# Reviewing a minibinder against NLP effector protein 10

Target, NLP effector protein 10 from Plasmopara viticola: RYVYREDPDDSADPPNPGALHANPILIDVDDVQPFPQPRAITDSQKSALVYKPRLYIKSGCHPYPAVQANGSLSDGLQWKNFLRSPCPGSPKGSQVYSRSDWYEGKWAIMYAWYLPRALDRVTWLVNGHRHYWLWVVVWTDSPDPKTSTLLATSMPGVANNIHKYYPPKSKYVIREKTLKVKSYQNHILFIKHGLELTDRAGDFQDLVTWEQMTDEARAALSTFHRPEHAANPPLQDKRFYEVLEKAYPFDR

Starting design, a 65-residue minibinder: MTKLEIALAMIREKYGDDLEVYVRRYPVPSLDDPGEELIETNIYVYKDGYEYDYAYIVTPPEEAQ

Folding the sequences together gives this model.
Amino acid sequence: RYVYREDPDDSADPPNPGALHANPILIDVDDVQPFPQPRAITDSQKSALVYKPRLYIKSGCHPYPAVQANGSLSDGLQWKNFLRSPCPGSPKGSQVYSRSDWYEGKWAIMYAWYLPRALDRVTWLVNGHRHYWLWVVVWTDSPDPKTSTLLATSMPGVANNIHKYYPPKSKYVIREKTLKVKSYQNHILFIKHGLELTDRAGDFQDLVTWEQMTDEARAALSTFHRPEHAANPPLQDKRFYEVLEKAYPFDR
Amino acid sequence: MTKLEIALAMIREKYGDDLEVYVRRYPVPSLDDPGEELIETNIYVYKDGYEYDYAYIVTPPEEAQ
């Protein structure tokens, strides 16, 4: 059943049916409380801190917390119009999430940032949706935070591509382990939000690893689903390994 | 077909016909020609009581119908 509605040109906002979301619980984007960065205990957790990238926001949304400890999720940001659609970051702070595992003989650390809105231009038509995830995979030779070395990194680009740096150039890396990553939108042919290595140092966000989240937060991220592929957390069990497969930069 | 009609057809191809669309228009300034007013035509896509997608088109006012 197709329903078309058209209102007079006025300042009233379009319907925002956030309150119709029953499961999981969604809350205002500005109310999501990030996890304070917990103390690292395991080698995996320590390694995630050691390799955490710096993020420079050149254009587009700043990263927001996606989930809080009780399992409530961000409702994202609706597009109003280009005059009234700021995406400056949450008053509660920012967050980066990680998940790690062995993959094809390499230690993979995925870092993921949540953006509450994305735009995607194909031609003269601009598309967009709530919820968008960007990721960086850092590939090391082991989970040992002291003895491991940075082998490669992979991240989504602005042209439906995956950048694979094997190895990344030293000018893009601080003290051989910390990548400098730029987040930006391409405005030439397609408006896509993506990442690339940069020589501009950005900022750190507080890290929480997949195993350090509460059970409620992990369950909420695991069950979240939207039709747009990039709206879904790359940390989910199936998606995590699908990303690692696509992102894998080494010869087989 | 107008750009709006084309965009609506693309949306129905993507999501099927079991959906509701809401269209709004906003005057916006031109970045290329100072003083010129353009129209941003916004399309919001709702399915099963949830907002799934958003799209917009920017045109001169005479093309925004």

The binder's first strand pairs with the target's strand around Val3 to Asp7, and its third strand meets target Val126. Its helix rests against target Trp124 and Leu125, while other side chains reach target loops around Pro14, Trp79 and Pro227. All structures and binding effects here are computed predictions, not measurements.

## 1. V21W + Y22R + Y50E

This variant is predicted to impair binding severely, and it cannot be placed reliably. In the starting design, binder Val21 lies against target Tyr2 and Tyr4, Tyr22 hydrogen-bonds to target Asp7, and Tyr50 contacts target His21 and Arg226. Added bulk or replacing rings with charges could be responsible.

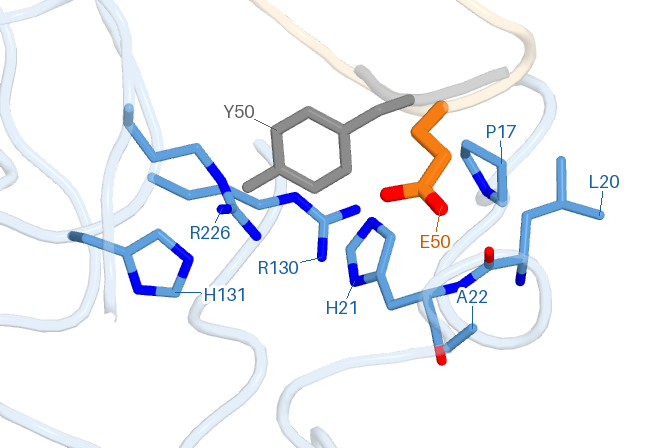
Y50E laid onto the earlier pose near target His21 and Arg226, with the old side chain gray, the new one orange and target residues blue. Throughout, dashed lines are the polar contacts of just the one model drawn; some don't hold up in repeat predictions, and the text doesn't count them.

## 2. Y46L + Y50S

Predicted affinity is lower, again with an uncertain pose. Binder Tyr46 originally covers target Pro15 and Pro17 and hydrogen-bonds to the Pro15 backbone. Leucine cannot make that side-chain bond, and serine lacks the reach of Tyr50, so both changes may cost contacts.

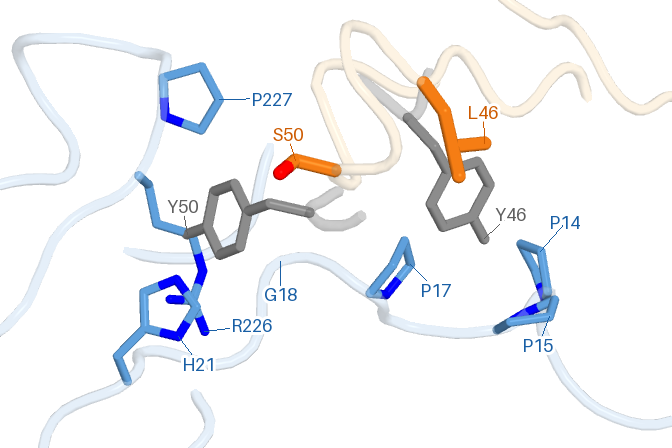
Y46L and Y50S near target Pro15, Pro17, His21 and Arg226.

## 3. L19I + Y26I + Y56F

These changes are predicted to improve binding and become the running best. Binder Ile19 still meets target Tyr2, though a backbone bond to target Arg1 goes, and Ile26 still meets target Asn81. Phe56 keeps the tyrosine's contacts with target Trp79 and Val126. Dropping a hydroxyl may suit that nonpolar patch, but such similar contacts do not explain the gain.

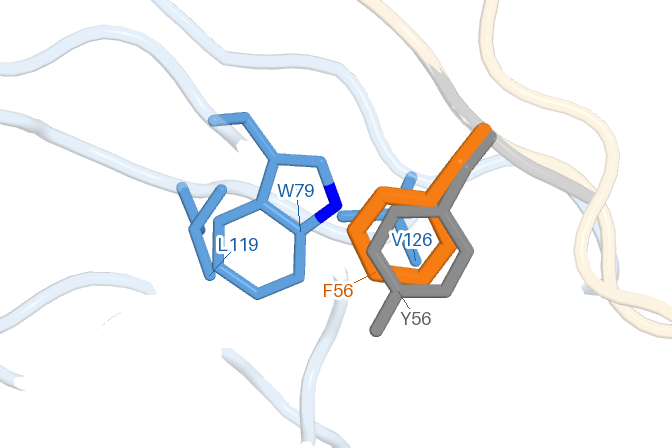
Y56F beside target Trp79, Leu119 and Val126.

## 4. E40Q + Y54P + A55Y

Predicted affinity rises, and all three changes carry forward. Binder Tyr55 lies against target Leu125 and Asn127, which alanine only grazed. Pro54 gives up much of the tyrosine's reach but keeps target Trp79 and the backbone bond to Gly128, adding one to Asn127. Gln40 trades hydrogen bonds to target Trp79 and Phe82 for contact with Leu83. A stiffer loop and better-covered strand are plausible benefits.

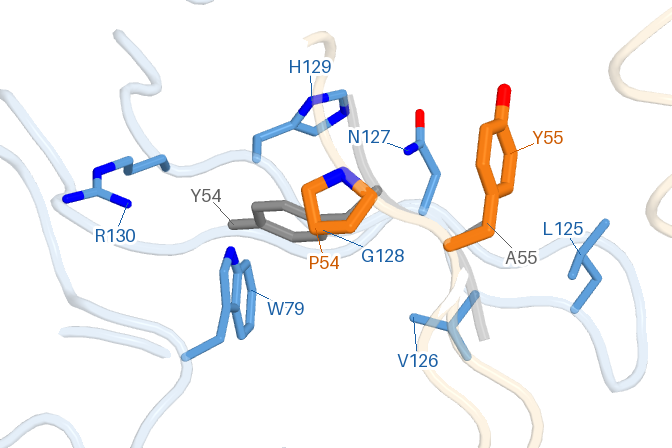
Y54P and A55Y near target Trp79, Leu125, Asn127 and Gly128.

## 5. I6H + I57T

The pair is predicted to impair binding sharply, leaving no dependable pose. In the running best, both binder isoleucines touch target Trp124, and Ile57 also touches Leu125. More polar side chains probably cover this exposed hydrophobic patch poorly.

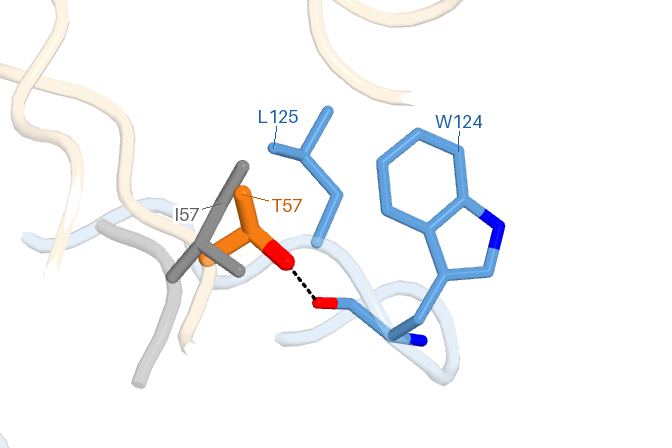
I57T beside target Trp124 and Leu125.

## 6. Q40M + D53L

Predicted affinity is far lower, and the binder's placement is unclear. Binder Gln40 rests on target Leu83, while Asp53 hydrogen-bonds to target His129 and the Arg130 backbone. Leucine relieves a like-charge approach to target Glu228 but cannot form side-chain hydrogen bonds, which may matter more. Methionine's share is unknown.

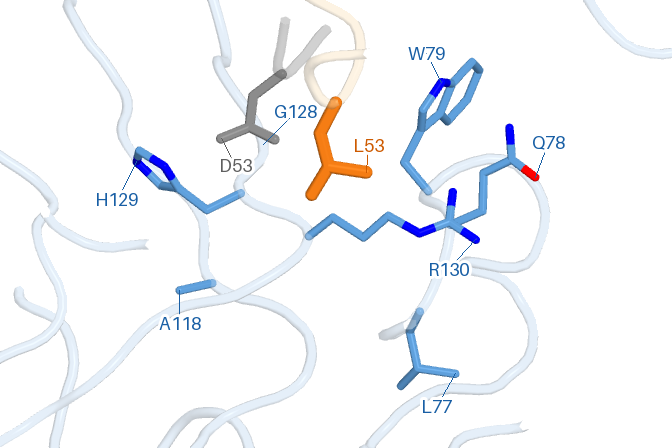
D53L near target Gly128, His129 and Arg130.

## 7. I19V + Y52L + F56L

Shrinking these side chains is predicted to impair binding. Binder Val19 and Leu52 keep their predecessors' partners, including target Tyr2 and Pro227 respectively. Leu56 holds target Trp79 and Val126 but misses Leu83, which Phe56 reaches in the running best. Thinner hydrophobic coverage is a reasonable explanation.

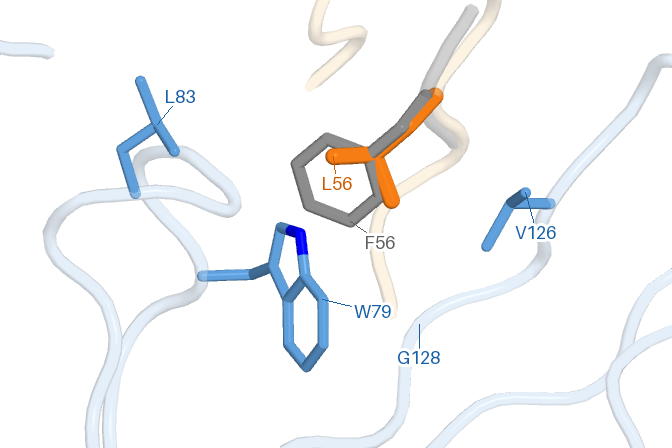
F56L among target Trp79, Leu83, Val126 and Gly128.

## 8. P29L + P54S

Replacing both prolines gives much lower predicted affinity. Binder Leu29 loses the contact with target Phe82 and the backbone bond to Arg84. Ser54 adds a hydrogen bond to target Gly128 but loses Trp79 and the bond to Asn127. Extra backbone flexibility may compound these losses.

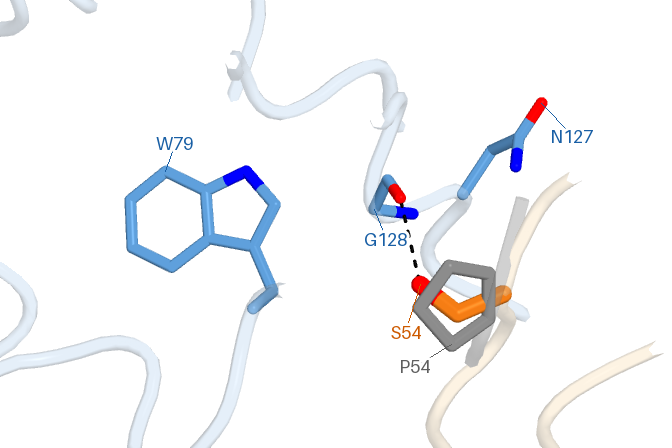
P54S near target Trp79, Asn127 and Gly128.

## 9. L31E + P54Y

Predicted affinity falls. Binder Glu31 loses the leucine's contact with target Arg84 and forms no salt bridge. Tyr54 keeps the proline's partners, but neighbouring Asp53 loses its backbone bond to target Asn127 and its packing against Gly128 and His129. Proline may help by positioning that neighbour.

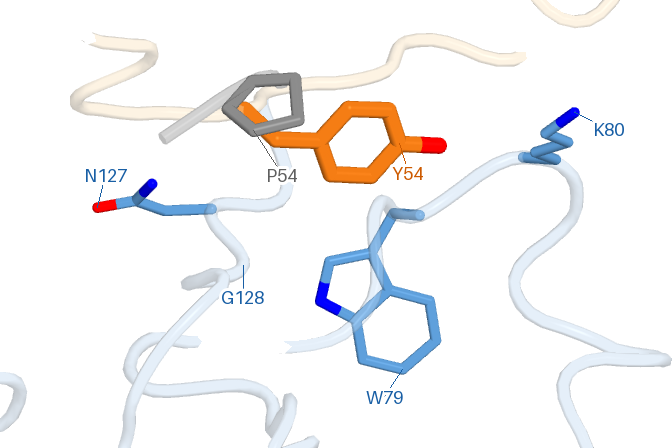
P54Y near target Trp79, Lys80, Asn127 and Gly128.

## 10. Y50N + F56V

This combination is predicted to impair binding greatly. Binder Tyr50 has little target contact in the running best, and Asn50 does reach target Pro227. Val56 retains the backbone bond to target Val126 but loses all packing against Trp79, Leu83 and Val126. That emptied patch is the likelier cause.

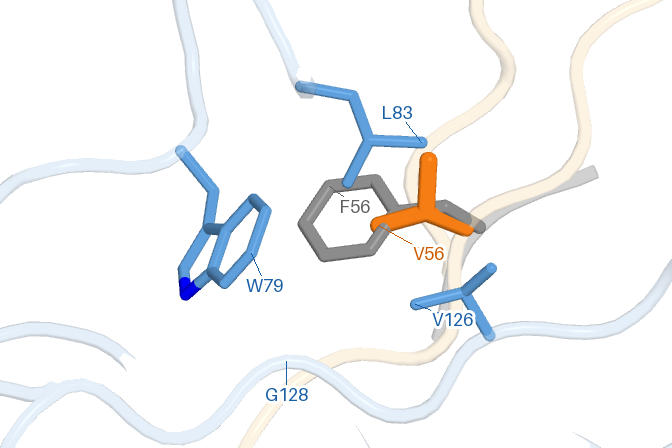
F56V among target Trp79, Leu83, Val126 and Gly128.

## 11. P54Y + Y55G

Here predicted affinity is lower, and the pose shifts. Binder Gly55 has no side chain to cover target Leu125 and Asn127. Tyr54 takes over those partners, giving up target Trp79 and the backbone bond to Gly128. Moving the ring one position apparently does not substitute for the proline and tyrosine pair.

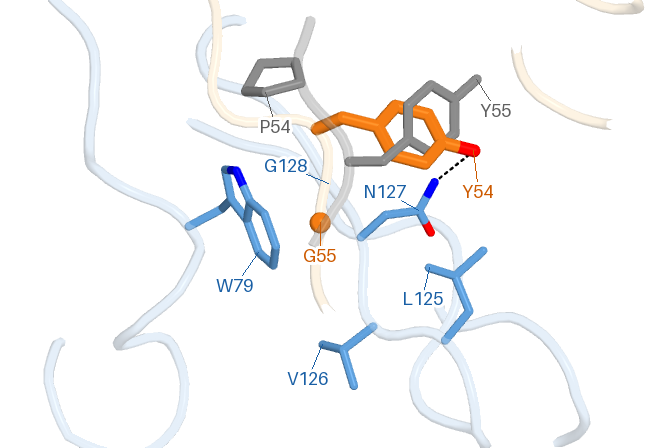
P54Y and Y55G near target Trp79, Leu125, Asn127 and Gly128.

## 12. V23M + F56Y

Predicted affinity drops steeply. Binder Met23 keeps the backbone bonds to target Arg5 and Asp7 but loses valine's contact with Tyr4. Tyr56 swaps target Leu83 for Phe82 while retaining Trp79 and Val126. Losing a strand-favoring valine or adding a hydroxyl to a nonpolar patch could hurt, though these modest contact differences hardly explain so large a drop.

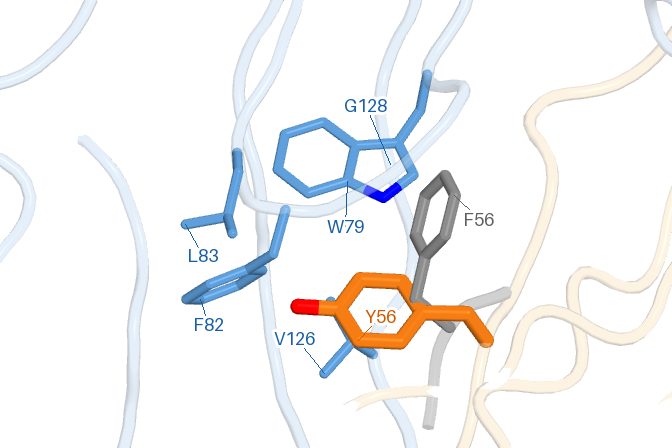
F56Y among target Trp79, Phe82, Leu83 and Val126.

## 13. Y22K + P29W

Predicted affinity is essentially unchanged, so the running best stays. Binder Lys22 only brushes target Arg5 and Asp7, giving up the tyrosine's hydrogen bond to Asp7 and its contacts with Pro14 and Pro15. Trp29 lies against target Arg84 instead of Phe82. Either Tyr22 and Pro29 are dispensable or the changes offset each other.

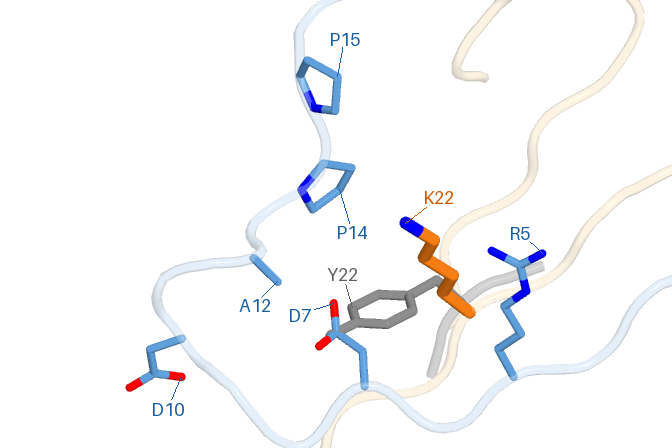
Y22K near target Arg5, Asp7, Pro14 and Pro15.

## 14. Y22V + L31E

Together these are predicted to improve binding, and they join the running best. Binder Val22 keeps only target Arg5 from the tyrosine's partners, but its branched side chain suits a strand. Glu31 keeps the leucine's contact with target Arg84 and adds a salt bridge, while binder Asp53 gains one with target Arg226. The charge pairs may help, although the same Glu31 finds no such partner in variant 9.

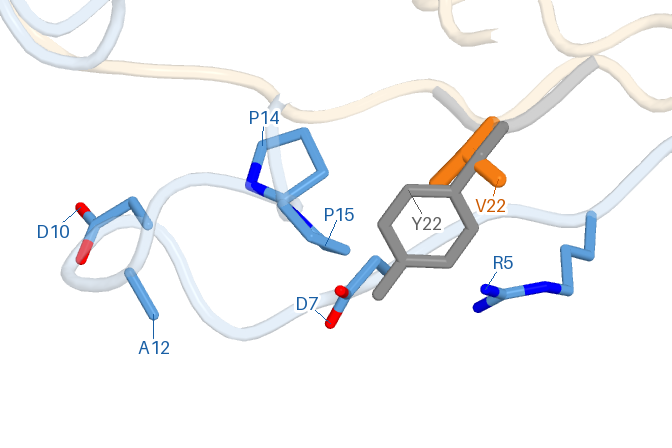
Y22V near target Arg5, Asp7, Pro14 and Pro15.

## 15. Y44W + Y52W

Predicted affinity is higher, and both changes are kept. Binder Trp44 extends the tyrosine's contact with target Pro14 to Pro15 and Trp79. Trp52 keeps target Pro227 and adds Glu228, while binder Tyr50 gains a hydrogen bond to target His225. Broader rings probably cover these proline-containing loops better.

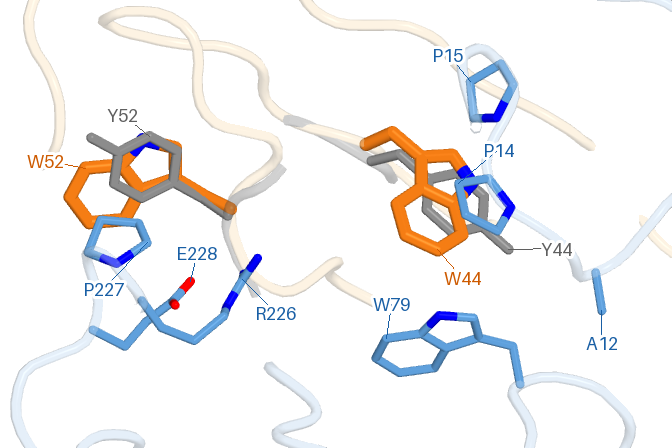
Y44W and Y52W near target Pro14, Pro15, Trp79, Pro227 and Glu228.

## What this target wants from a binder

Variant 15 is the best overall, combining the changes from variants 3, 4, 14 and 15. Its modelled interface is confident, and its predicted affinity is far higher than the starting design's.

Final design: MTKLEIALAMIREKYGDDIEVVVRRIPVPSEDDPGEELIQTNIWVYKDGYEWDPYFIVTPPEEAQ

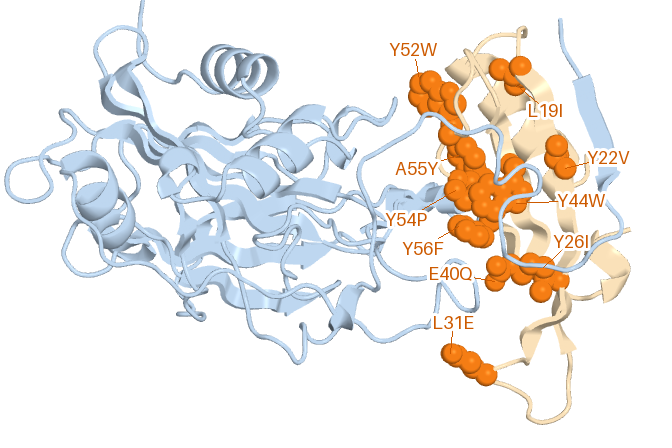
The final complex, with the target pale blue, the binder pale orange and side chains that differ from the start as orange spheres.

The predictions favor backbone pairing at two places: binder residues 19 to 23 along target Val3 to Asp7, and binder 54 to 56 along target Val126 to Gly128. Branched nonpolar residues suit the first stretch. The second favors a rigid Pro54, Tyr55 over target Leu125 and Asn127, and Phe56 among target Trp79, Leu83 and Val126.

Around these, the predictions favor binder Ile6 and Ile57 on target Trp124, and large rings at binder 44, 46, 50 and 52 against the loops bearing target Pro14, Pro15 and Pro227. Binder Glu31 and Asp53 supply acids for target Arg84 and Arg226.

The changes to avoid appear to be shrinking binder 55 or 56, replacing Pro54, enlarging Val21 or Val23, making 6 and 57 polar, and making 53 nonpolar. Every variant combines changes, so each single-position preference remains an inference.